# Mutating a minibinder against an ArpU family transcriptional regulator

Our target is an ArpU family transcriptional regulator, or possibly one domain of it: MVNLGLFPEIDEVETRKAVSKFLTKDLERLLLMSGHDLLDLKSPQLSQAPGHSNGKNHAEASIIRGLNAEAMVKAVADTIAHCSENSQKVLLGLFIYQKSWYEVQKTLFCEHNKLGYTRQKALYDFADSFDYWQRVNRCEPIIDLHRYK

We start from this 72-residue minibinder: MSKKQAKLILFIALAMPDASEENLKKFLDHVEELIKDDPEAMADLEEIKKEKDPKKIKYKMQELYDKHYANQ

In silico complex, binder last:
Amino acid sequence: MVNLGLFPEIDEVETRKAVSKFLTKDLERLLLMSGHDLLDLKSPQLSQAPGHSNGKNHAEASIIRGLNAEAMVKAVADTIAHCSENSQKVLLGLFIYQKSWYEVQKTLFCEHNKLGYTRQKALYDFADSFDYWQRVNRCEPIIDLHRYK
Amino acid sequence: MSKKQAKLILFIALAMPDASEENLKKFLDHVEELIKDDPEAMADLEEIKKEKDPKKIKYKMQELYDKHYANQ
Repeated sequence: MVNLGLFPEIDEVETRKAVSKFLTKDLERLLLMSGHDLLDLKSPQLSQAPGHSNGKNHAEASIIRGLNAEAMVKAVADTIAHCSENSQKVLLGLFIYQKSWYEVQKTLFCEHNKLGYTRQKALYDFADSFDYWQRVNRCEPIIDLHRYK
Repeated sequence: MSKKQAKLILFIALAMPDASEENLKKFLDHVEELIKDDPEAMADLEEIKKEKDPKKIKYKMQELYDKHYANQ
């Protein structure tokens, strides 16, 4: 493939790998951060122990990180919900539920090769639409899952 | 089965817009597989499965998440 410099050249294989890793590994980390910040919201009132005057700023930073992590997981949910029905089933089945290909093929009533194509499309479409849903949910920072040649 | 995975599935379900009763119960079926060995969580989940109104299902799913998984 020749890139004439008119548009960013996306590495499709590396993009799919990045989305797959994000959905199967990075989401758990984001959810842990979200839960941690909710616990910090319910932390005892800031009582000043010696040497702990920065506790207020730490609690605020933890709340902000938790709200950002929660927003990111909401953006993931929005992105999945707004994919085609078949893409949604693949994203949920293979990446969120982590079911076998056979189990997901049964849900889609499709053959192995059709699942392979649907999987590639679902991962692509996720990467393409995820920017919009991050912005809708006011995520900070905005994560770009595309990888470039 | 991992409590972290059940936590993720519940959070995704709660965050998804316009989820139908059928879709919410599919999420619950997958959570059920992961929490079979936690009788308190299973009892709460079975109560949720009796609901038909998606708003009530989401409310009870939020309560289950808060009680069992939000602090994990």

The site is mostly helical. Binder helix 1 lies against the target's Leu31, Val73 and Lys74, the following loop covers its Ala77, Ile80 and Ala81, and helix 2 meets its Leu92, Tyr97 and Lys99. Every structure and binding verdict here is predicted, with nothing measured at the bench. Each trial is compared with the parent sequence, meaning the best design so far.

## Phe27→Met

We begin in helix 2 with Phe27→Met, which is more likely to bind, by the model. Phenylalanine touches the target's Leu92 and Tyr97, while the flexible methionine keeps only Tyr97. Losing a contact hardly explains a gain, but this becomes the parent sequence.

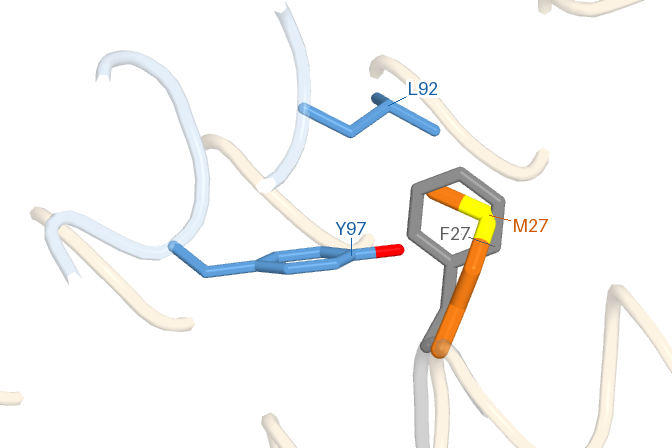
Phe27→Met beside the target's Leu92 and Tyr97, with the old side chain gray, the new one orange and target residues blue. In every panel, a dashed line is a polar contact in that particular model; the description keeps to bonds found in a majority of the models.

## Ile12→Phe

Ile12→Phe, in helix 1, underperforms in silico. Isoleucine touches the target's Ala77, and the ring also reaches Val76, Ile80, Leu92 and Ile96. However, binder residues Lys7, Leu8 and Phe11 each lose a contact, so fitting the ring here may unsettle its neighbors. We keep isoleucine.

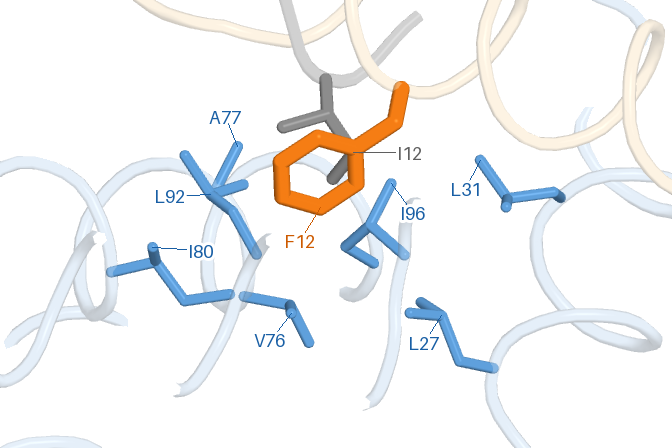
Ile12→Phe with target residues including Val76, Ala77, Ile80, Leu92 and Ile96.

## Leu8→Ile/His30→Asn

The calculation favors Leu8→Ile/His30→Asn. Position 8, in helix 1, stays on the target's Leu31 and trades Leu27 and Ile96 for Glu28. In helix 2, Asn30 keeps histidine's contact with the target's Tyr97 and adds a hydrogen bond to Lys99. That bond plausibly helps, though we cannot separate the mutations. Both are carried forward.

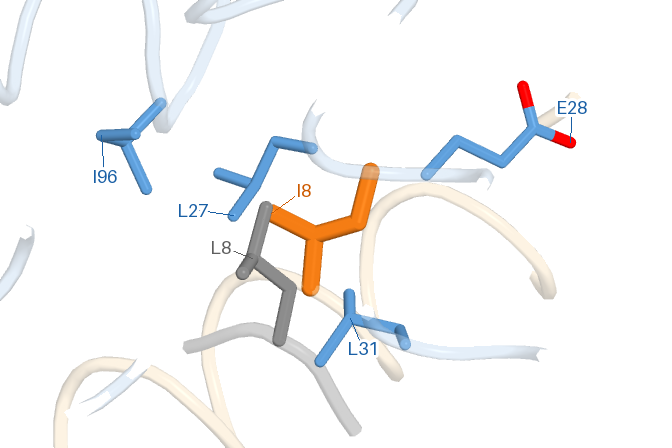
Leu8→Ile with the target's Leu27, Glu28, Leu31 and Ile96.

## Ile8→Met/Leu14→Lys

Ile8→Met/Leu14→Lys is much less likely to bind, by the model. Methionine keeps the target's Glu28 and Leu31 and adds Leu27 and Ile96. Further along helix 1, Leu14 rests on the target's Leu38 and Leu39, whereas lysine finds no stable partner. A charge suits that greasy patch poorly, but either mutation could be responsible, and we drop both.

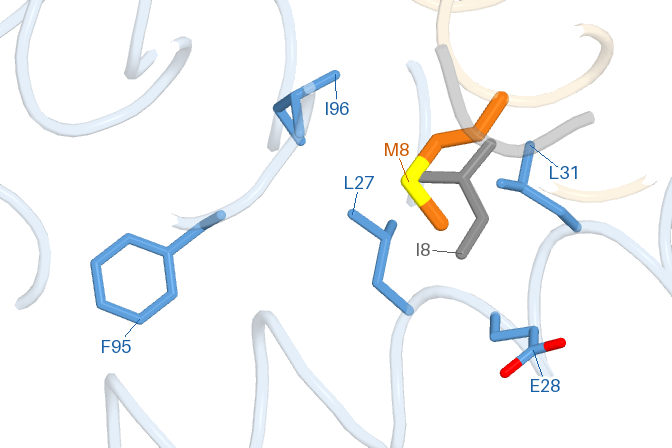
Ile8→Met near the target's Leu27, Glu28, Leu31, Phe95 and Ile96.

## Asn30→Asp

Asn30→Asp is strongly disfavored by the calculation. Asparagine engages the target's Tyr97 and Lys99; with aspartate, the binder cannot be placed reliably. You might expect an acid to suit a lysine, but perhaps the charge is costly to bury against tyrosine. Asparagine stays.

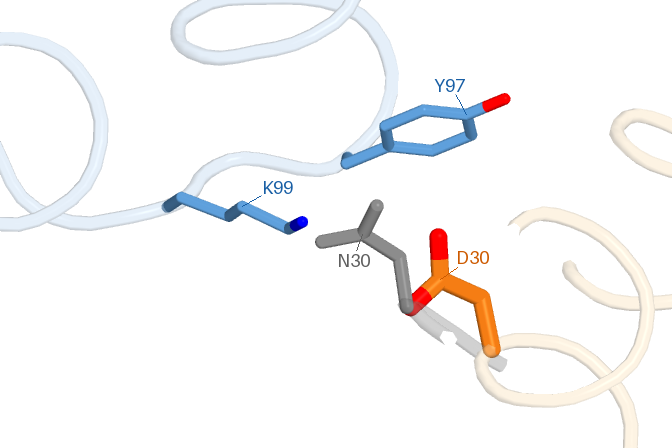
Asn30→Asp with the target's Tyr97 and Lys99.

## Lys4→Arg/Lys26→Glu

Lys4→Arg/Lys26→Glu performs about level with the parent sequence in silico. Early in helix 1, arginine preserves lysine's salt bridge to the target's Glu28, as a positive side chain can. Position 26, in helix 2, goes from no lasting contact to grazing the target's Tyr97. Neither mutation is adopted.

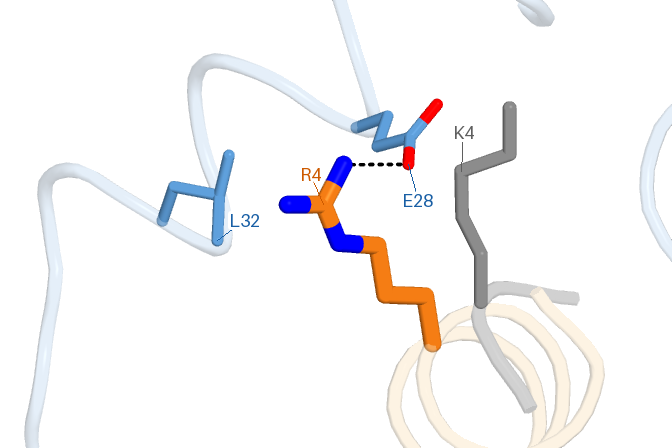
Lys4→Arg near the target's Glu28 and Leu32.

## Asn23→Leu/Met27→Phe

Asn23→Leu/Met27→Phe outperforms the parent sequence in silico. Phe27 regains the target's Leu92 alongside Tyr97, and Leu23 brushes Gln88 and Leu92, where asparagine had no steady partner. Notice that we have undone our first mutation. Perhaps the ring works better with a nonpolar neighbor in helix 2, though neither change is tested alone here. We keep both.

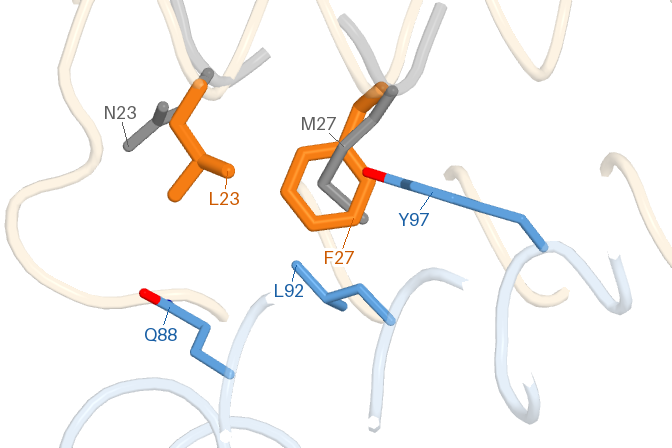
Asn23→Leu/Met27→Phe with the target's Gln88, Leu92 and Tyr97.

## Ile8→Glu

By the model, Ile8→Glu is less likely to bind. Glutamate still touches the target's Leu31, but it puts a negative charge beside Glu28, where isoleucine simply packed. Repulsion is the likely cost, and the binder's Gln5 also loses its hydrogen bonds to the target's Ile96 and Gln98. Isoleucine remains.

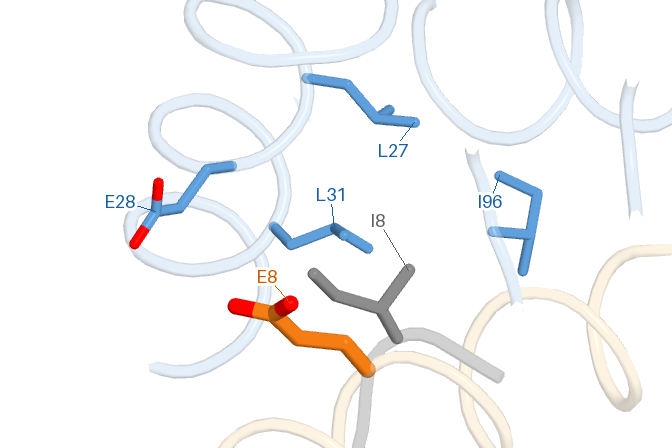
Ile8→Glu among the target's Leu27, Glu28, Leu31 and Ile96.

## Lys4→Leu/Tyr65→His

The calculation disfavors Lys4→Leu/Tyr65→His. Leucine lies against the target's Glu28 and Leu32 but cannot form lysine's salt bridge. Position 65, in helix 4, has no steady target contact either way. The missing bridge is the natural suspect, although histidine could affect the binder's own fold. Both are discarded.

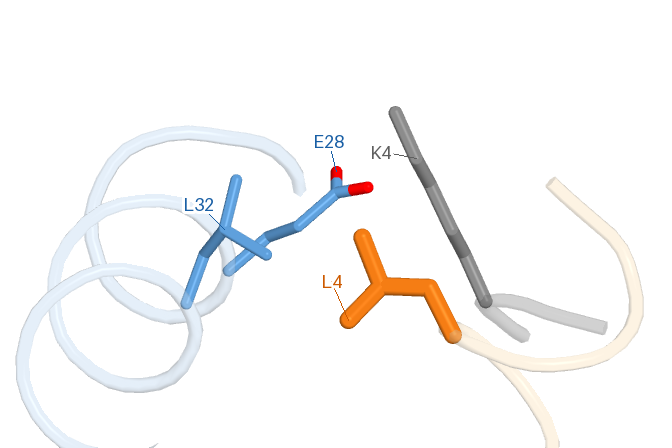
Lys4→Leu beside the target's Glu28 and Leu32.

## Lys7→Glu

Lys7→Glu underperforms badly in silico. This helix 1 lysine only skims the target's Leu31, yet with glutamate that contact disappears and the binder docks differently. So faint a contact cannot explain the result; reversing a charge in the region facing the target's Glu28 might. We retain lysine.

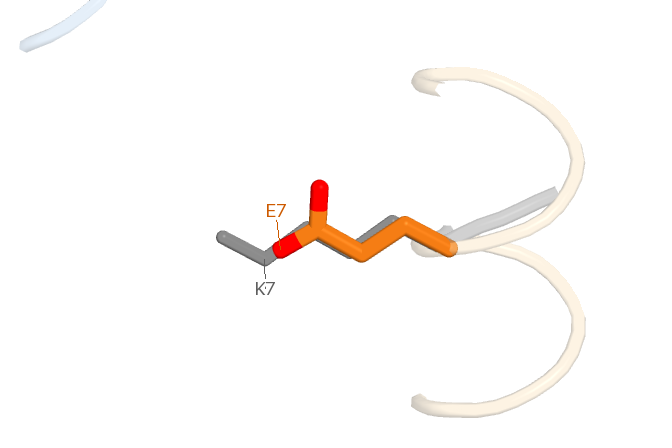
Lys7→Glu, with the old binder laid onto the new pose and no target residue close enough to draw.

## Ile12→Phe/Ala15→Lys

Ile12→Phe/Ala15→Lys is favored by the calculation. Where isoleucine now touches just the target's Ile96, the ring spans Leu31, Val76, Ala77, Ile80, Leu92 and Ile96. Lys15, late in helix 1, keeps alanine's contact with the target's Lys74 and adds a salt bridge to Glu70.

Remember that Ile12→Phe alone lost earlier. The difference could come from Lys15 or from mutations accepted since, such as Ile8. This pair enters the parent sequence.

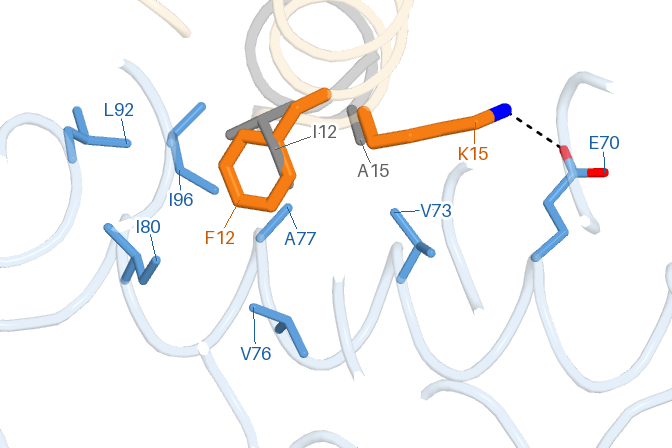
Ile12→Phe/Ala15→Lys with target residues including Glu70, Val76, Ala77, Ile80, Leu92 and Ile96.

## Lys15→Phe/Met16→Tyr

Lys15→Phe/Met16→Tyr comes out less likely to bind, by the model. Phe15 lies on the target's Glu70, Val73 and Lys74, without the salt bridge. In the loop, Tyr16 extends methionine's reach from the target's Ala77 and Ala81 to Ile80, Leu92 and a hydrogen bond with Gln88. Meanwhile the binder's Phe12 loses Ile80. Crowding or the lost bridge may outweigh the new contacts, and we keep neither mutation.

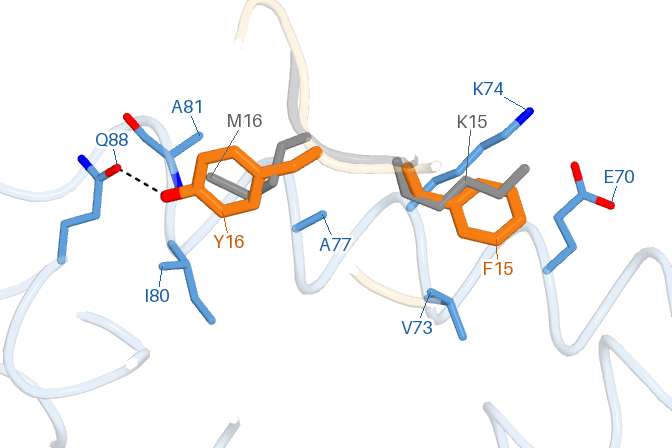
Lys15→Phe/Met16→Tyr with target residues including Glu70, Lys74, Ala77, Ile80 and Gln88.

## Phe12→Ala

With Phe12→Ala, the design falls far below the parent sequence in silico, and no dependable complex emerges. A methyl group cannot fill the hydrophobic pocket around the target's Val76, Ile80, Leu92 and Ile96. Because this mutation comes alone, it is good evidence that the ring anchors the current design. Phe12 stays.

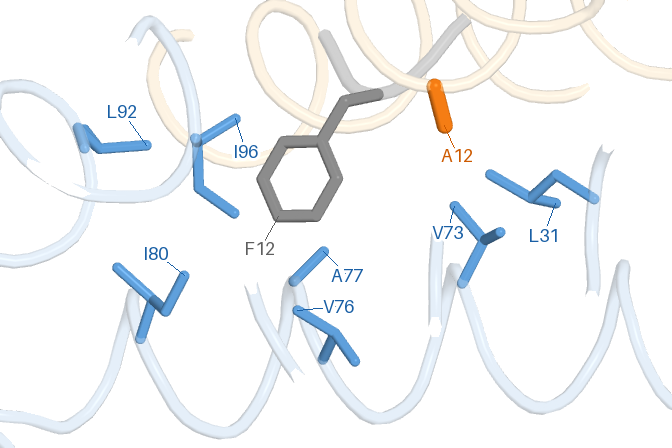
Phe12→Ala amid the target's Leu31, Val73, Val76, Ala77, Ile80, Leu92 and Ile96.

## Met16→Phe/Asn30→Tyr

The calculation heavily disfavors Met16→Phe/Asn30→Tyr. Rings replace both the methionine on the target's Ala77 and Ala81 and the asparagine that hydrogen-bonds to its Lys99. Either could be too bulky, but without a trustworthy pose we cannot tell. The parent sequence stands.

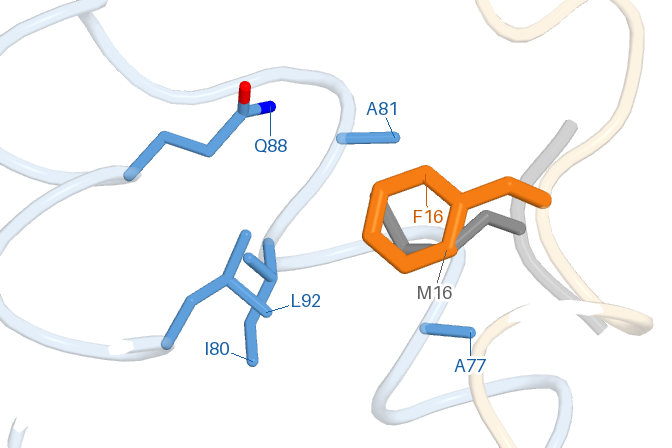
Met16→Phe, laid onto the earlier design's pose, near the target's Ala77, Ile80, Ala81, Gln88 and Leu92.

## Lys15→Tyr/Phe27→Trp

Lys15→Tyr/Phe27→Trp is far less likely to bind, by the model, which settles on no convincing pose. Tyrosine removes the charge that paired with the target's Glu70, and tryptophan may overfill phenylalanine's space by Leu92 and Tyr97. Either could be the cause, and both are set aside.

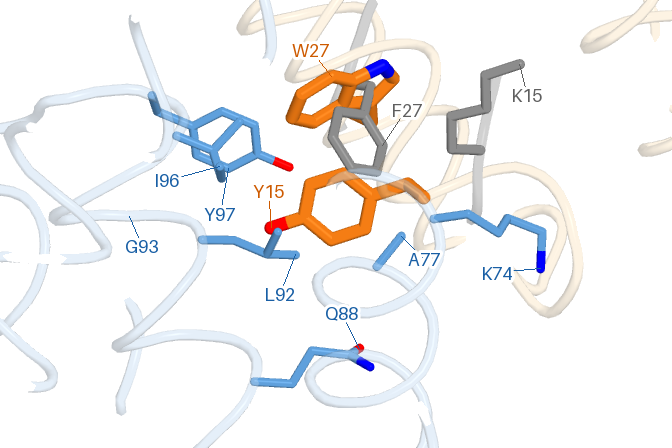
Lys15→Tyr/Phe27→Trp, laid onto the earlier design's pose, with target residues including Lys74, Leu92 and Tyr97.

## Phe11→Leu/Glu33→Ser

The calculation finds little to choose between Phe11→Leu/Glu33→Ser and the parent sequence. In helix 1, leucine keeps the target's Leu31 but gives up the ring's contacts with Ser34, Glu70 and Val73. In helix 2, serine loses the salt bridge to the target's Lys99. Those contacts seem dispensable, or new ones elsewhere compensate. We carry neither mutation forward.

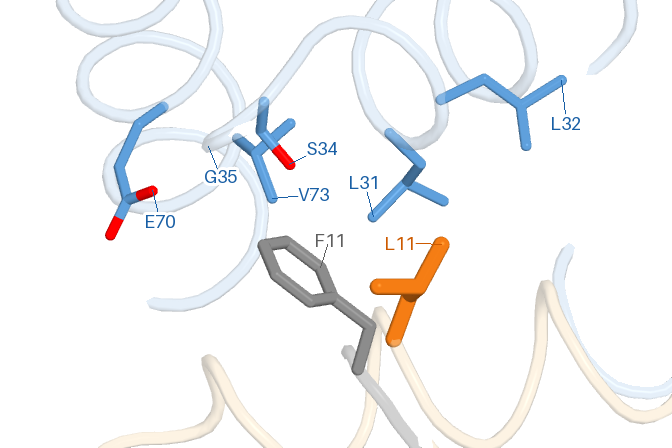
Phe11→Leu with the target's Leu31, Leu32, Ser34, Gly35, Glu70 and Val73.

## Ile9→Arg/Phe12→Ile

Ile9→Arg/Phe12→Ile underperforms by a wide margin in silico. Ile9, in helix 1, sits on the target's Ile96 and Tyr97. Arginine leaves Tyr97, hydrogen-bonds to the Ile96 backbone and pairs with Glu28, which the binder's Lys4 loses. Ile12 reaches only the target's Val73, Ala77 and Ile96, and the pose shifts. The new polar contacts apparently cannot replace the lost packing, so we drop both.

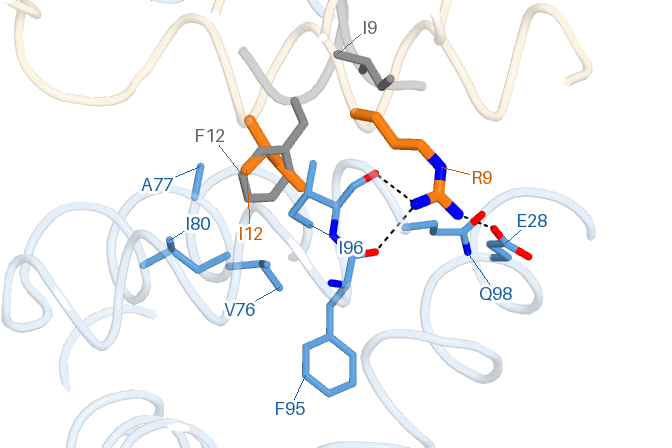
Ile9→Arg/Phe12→Ile with target residues including Glu28, Val76, Ala77, Ile80 and Ile96.

## Gln5→His/Phe12→Tyr

Gln5→His/Phe12→Tyr is sharply disfavored by the calculation. The binder adopts another pose: position 5, in helix 1, leaves the target's Ile96 backbone and Gln98 for Ala77 and a hydrogen bond to Asp78. Tyr12 loses the target's Val76, Ala77, Ile80 and Leu92, lying instead on Leu27, Leu31, Val73 and Ile96. A hydroxyl may be unwelcome in the pocket, though losing glutamine could matter as much. Neither is kept.

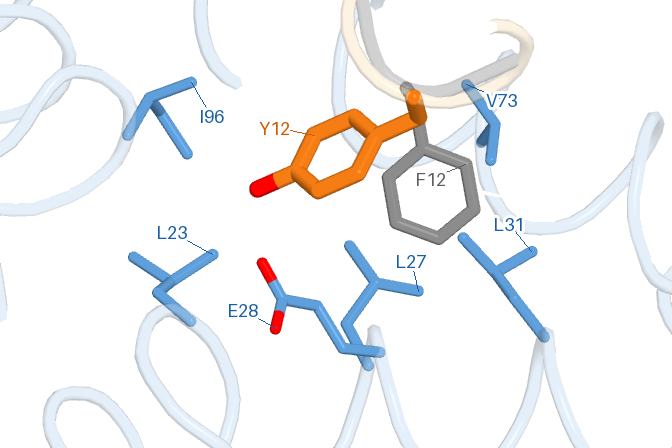
Phe12→Tyr, with the old binder laid onto the new pose, near target residues including Leu27, Leu31, Val73 and Ile96.

## Lys7→Leu/Phe11→Trp

Lys7→Leu/Phe11→Trp trails the parent sequence in silico. Position 7 swaps a glancing contact with the target's His36 for one with Leu32. Tryptophan keeps the target's Leu31, Ser34 and Val73 but loses Glu70. These small changes explain little; the lost charge or the larger ring could be responsible. We leave both behind.

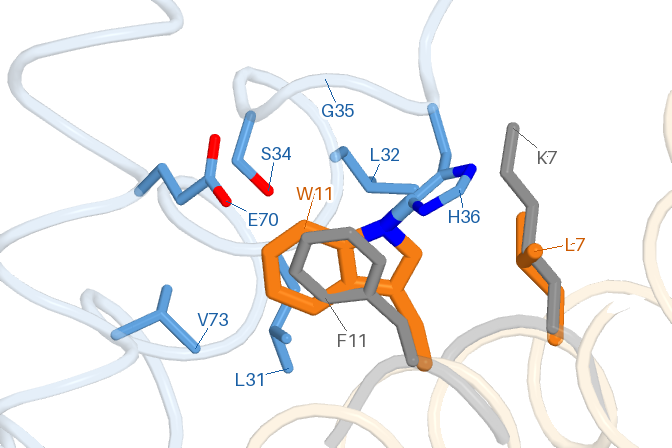
Lys7→Leu/Phe11→Trp with target residues including Leu31, Leu32, Ser34, His36, Glu70 and Val73.

## What this target wants from a binder

The best design overall comes from the Ile12→Phe/Ala15→Lys trial: MSKKQAKIILFFALKMPDASEELLKKFLDNVEELIKDDPEAMADLEEIKKEKDPKKIKYKMQELYDKHYANQ

It carries Leu8→Ile/Ile12→Phe/Ala15→Lys/Asn23→Leu/His30→Asn, with Phe27 restored. By the model, it is far more likely to bind than the starting design, and its interface is predicted with confidence.

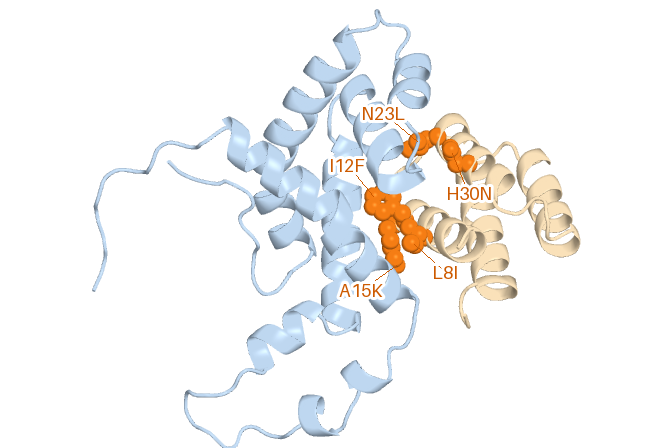
The whole final complex, target pale blue and binder pale orange, with side chains that differ from the start as orange spheres.

The predictions favor a hydrophobic center built on the binder's Phe12, filling the pocket around the target's Val76, Ile80, Leu92 and Ile96, although that ring pays off only in the later sequence context. Around it, they favor nonpolar side chains: Ile8 on the target's Leu31, Ile9 on Ile96 and Tyr97, Met16 on Ala77 and Ala81, and Phe27, accompanied by Leu23, on Leu92 and Tyr97.

At the rim, they favor lysine or arginine at binder position 4 for the target's Glu28, lysine at 15 for Glu70, and neutral amides at 5 and 30 for the Ile96 backbone and Lys99. The binder's Phe11 and Glu33 appear more negotiable.

The predictions argue against acids at binder positions 7, 8 and 30, and against alanine at 12. Variants with isoleucine or tyrosine replacing Phe12, rings at 15, 16 or 30, or tryptophan at 11 or 27 also lose, but always with a second mutation, so treat those warnings as tentative.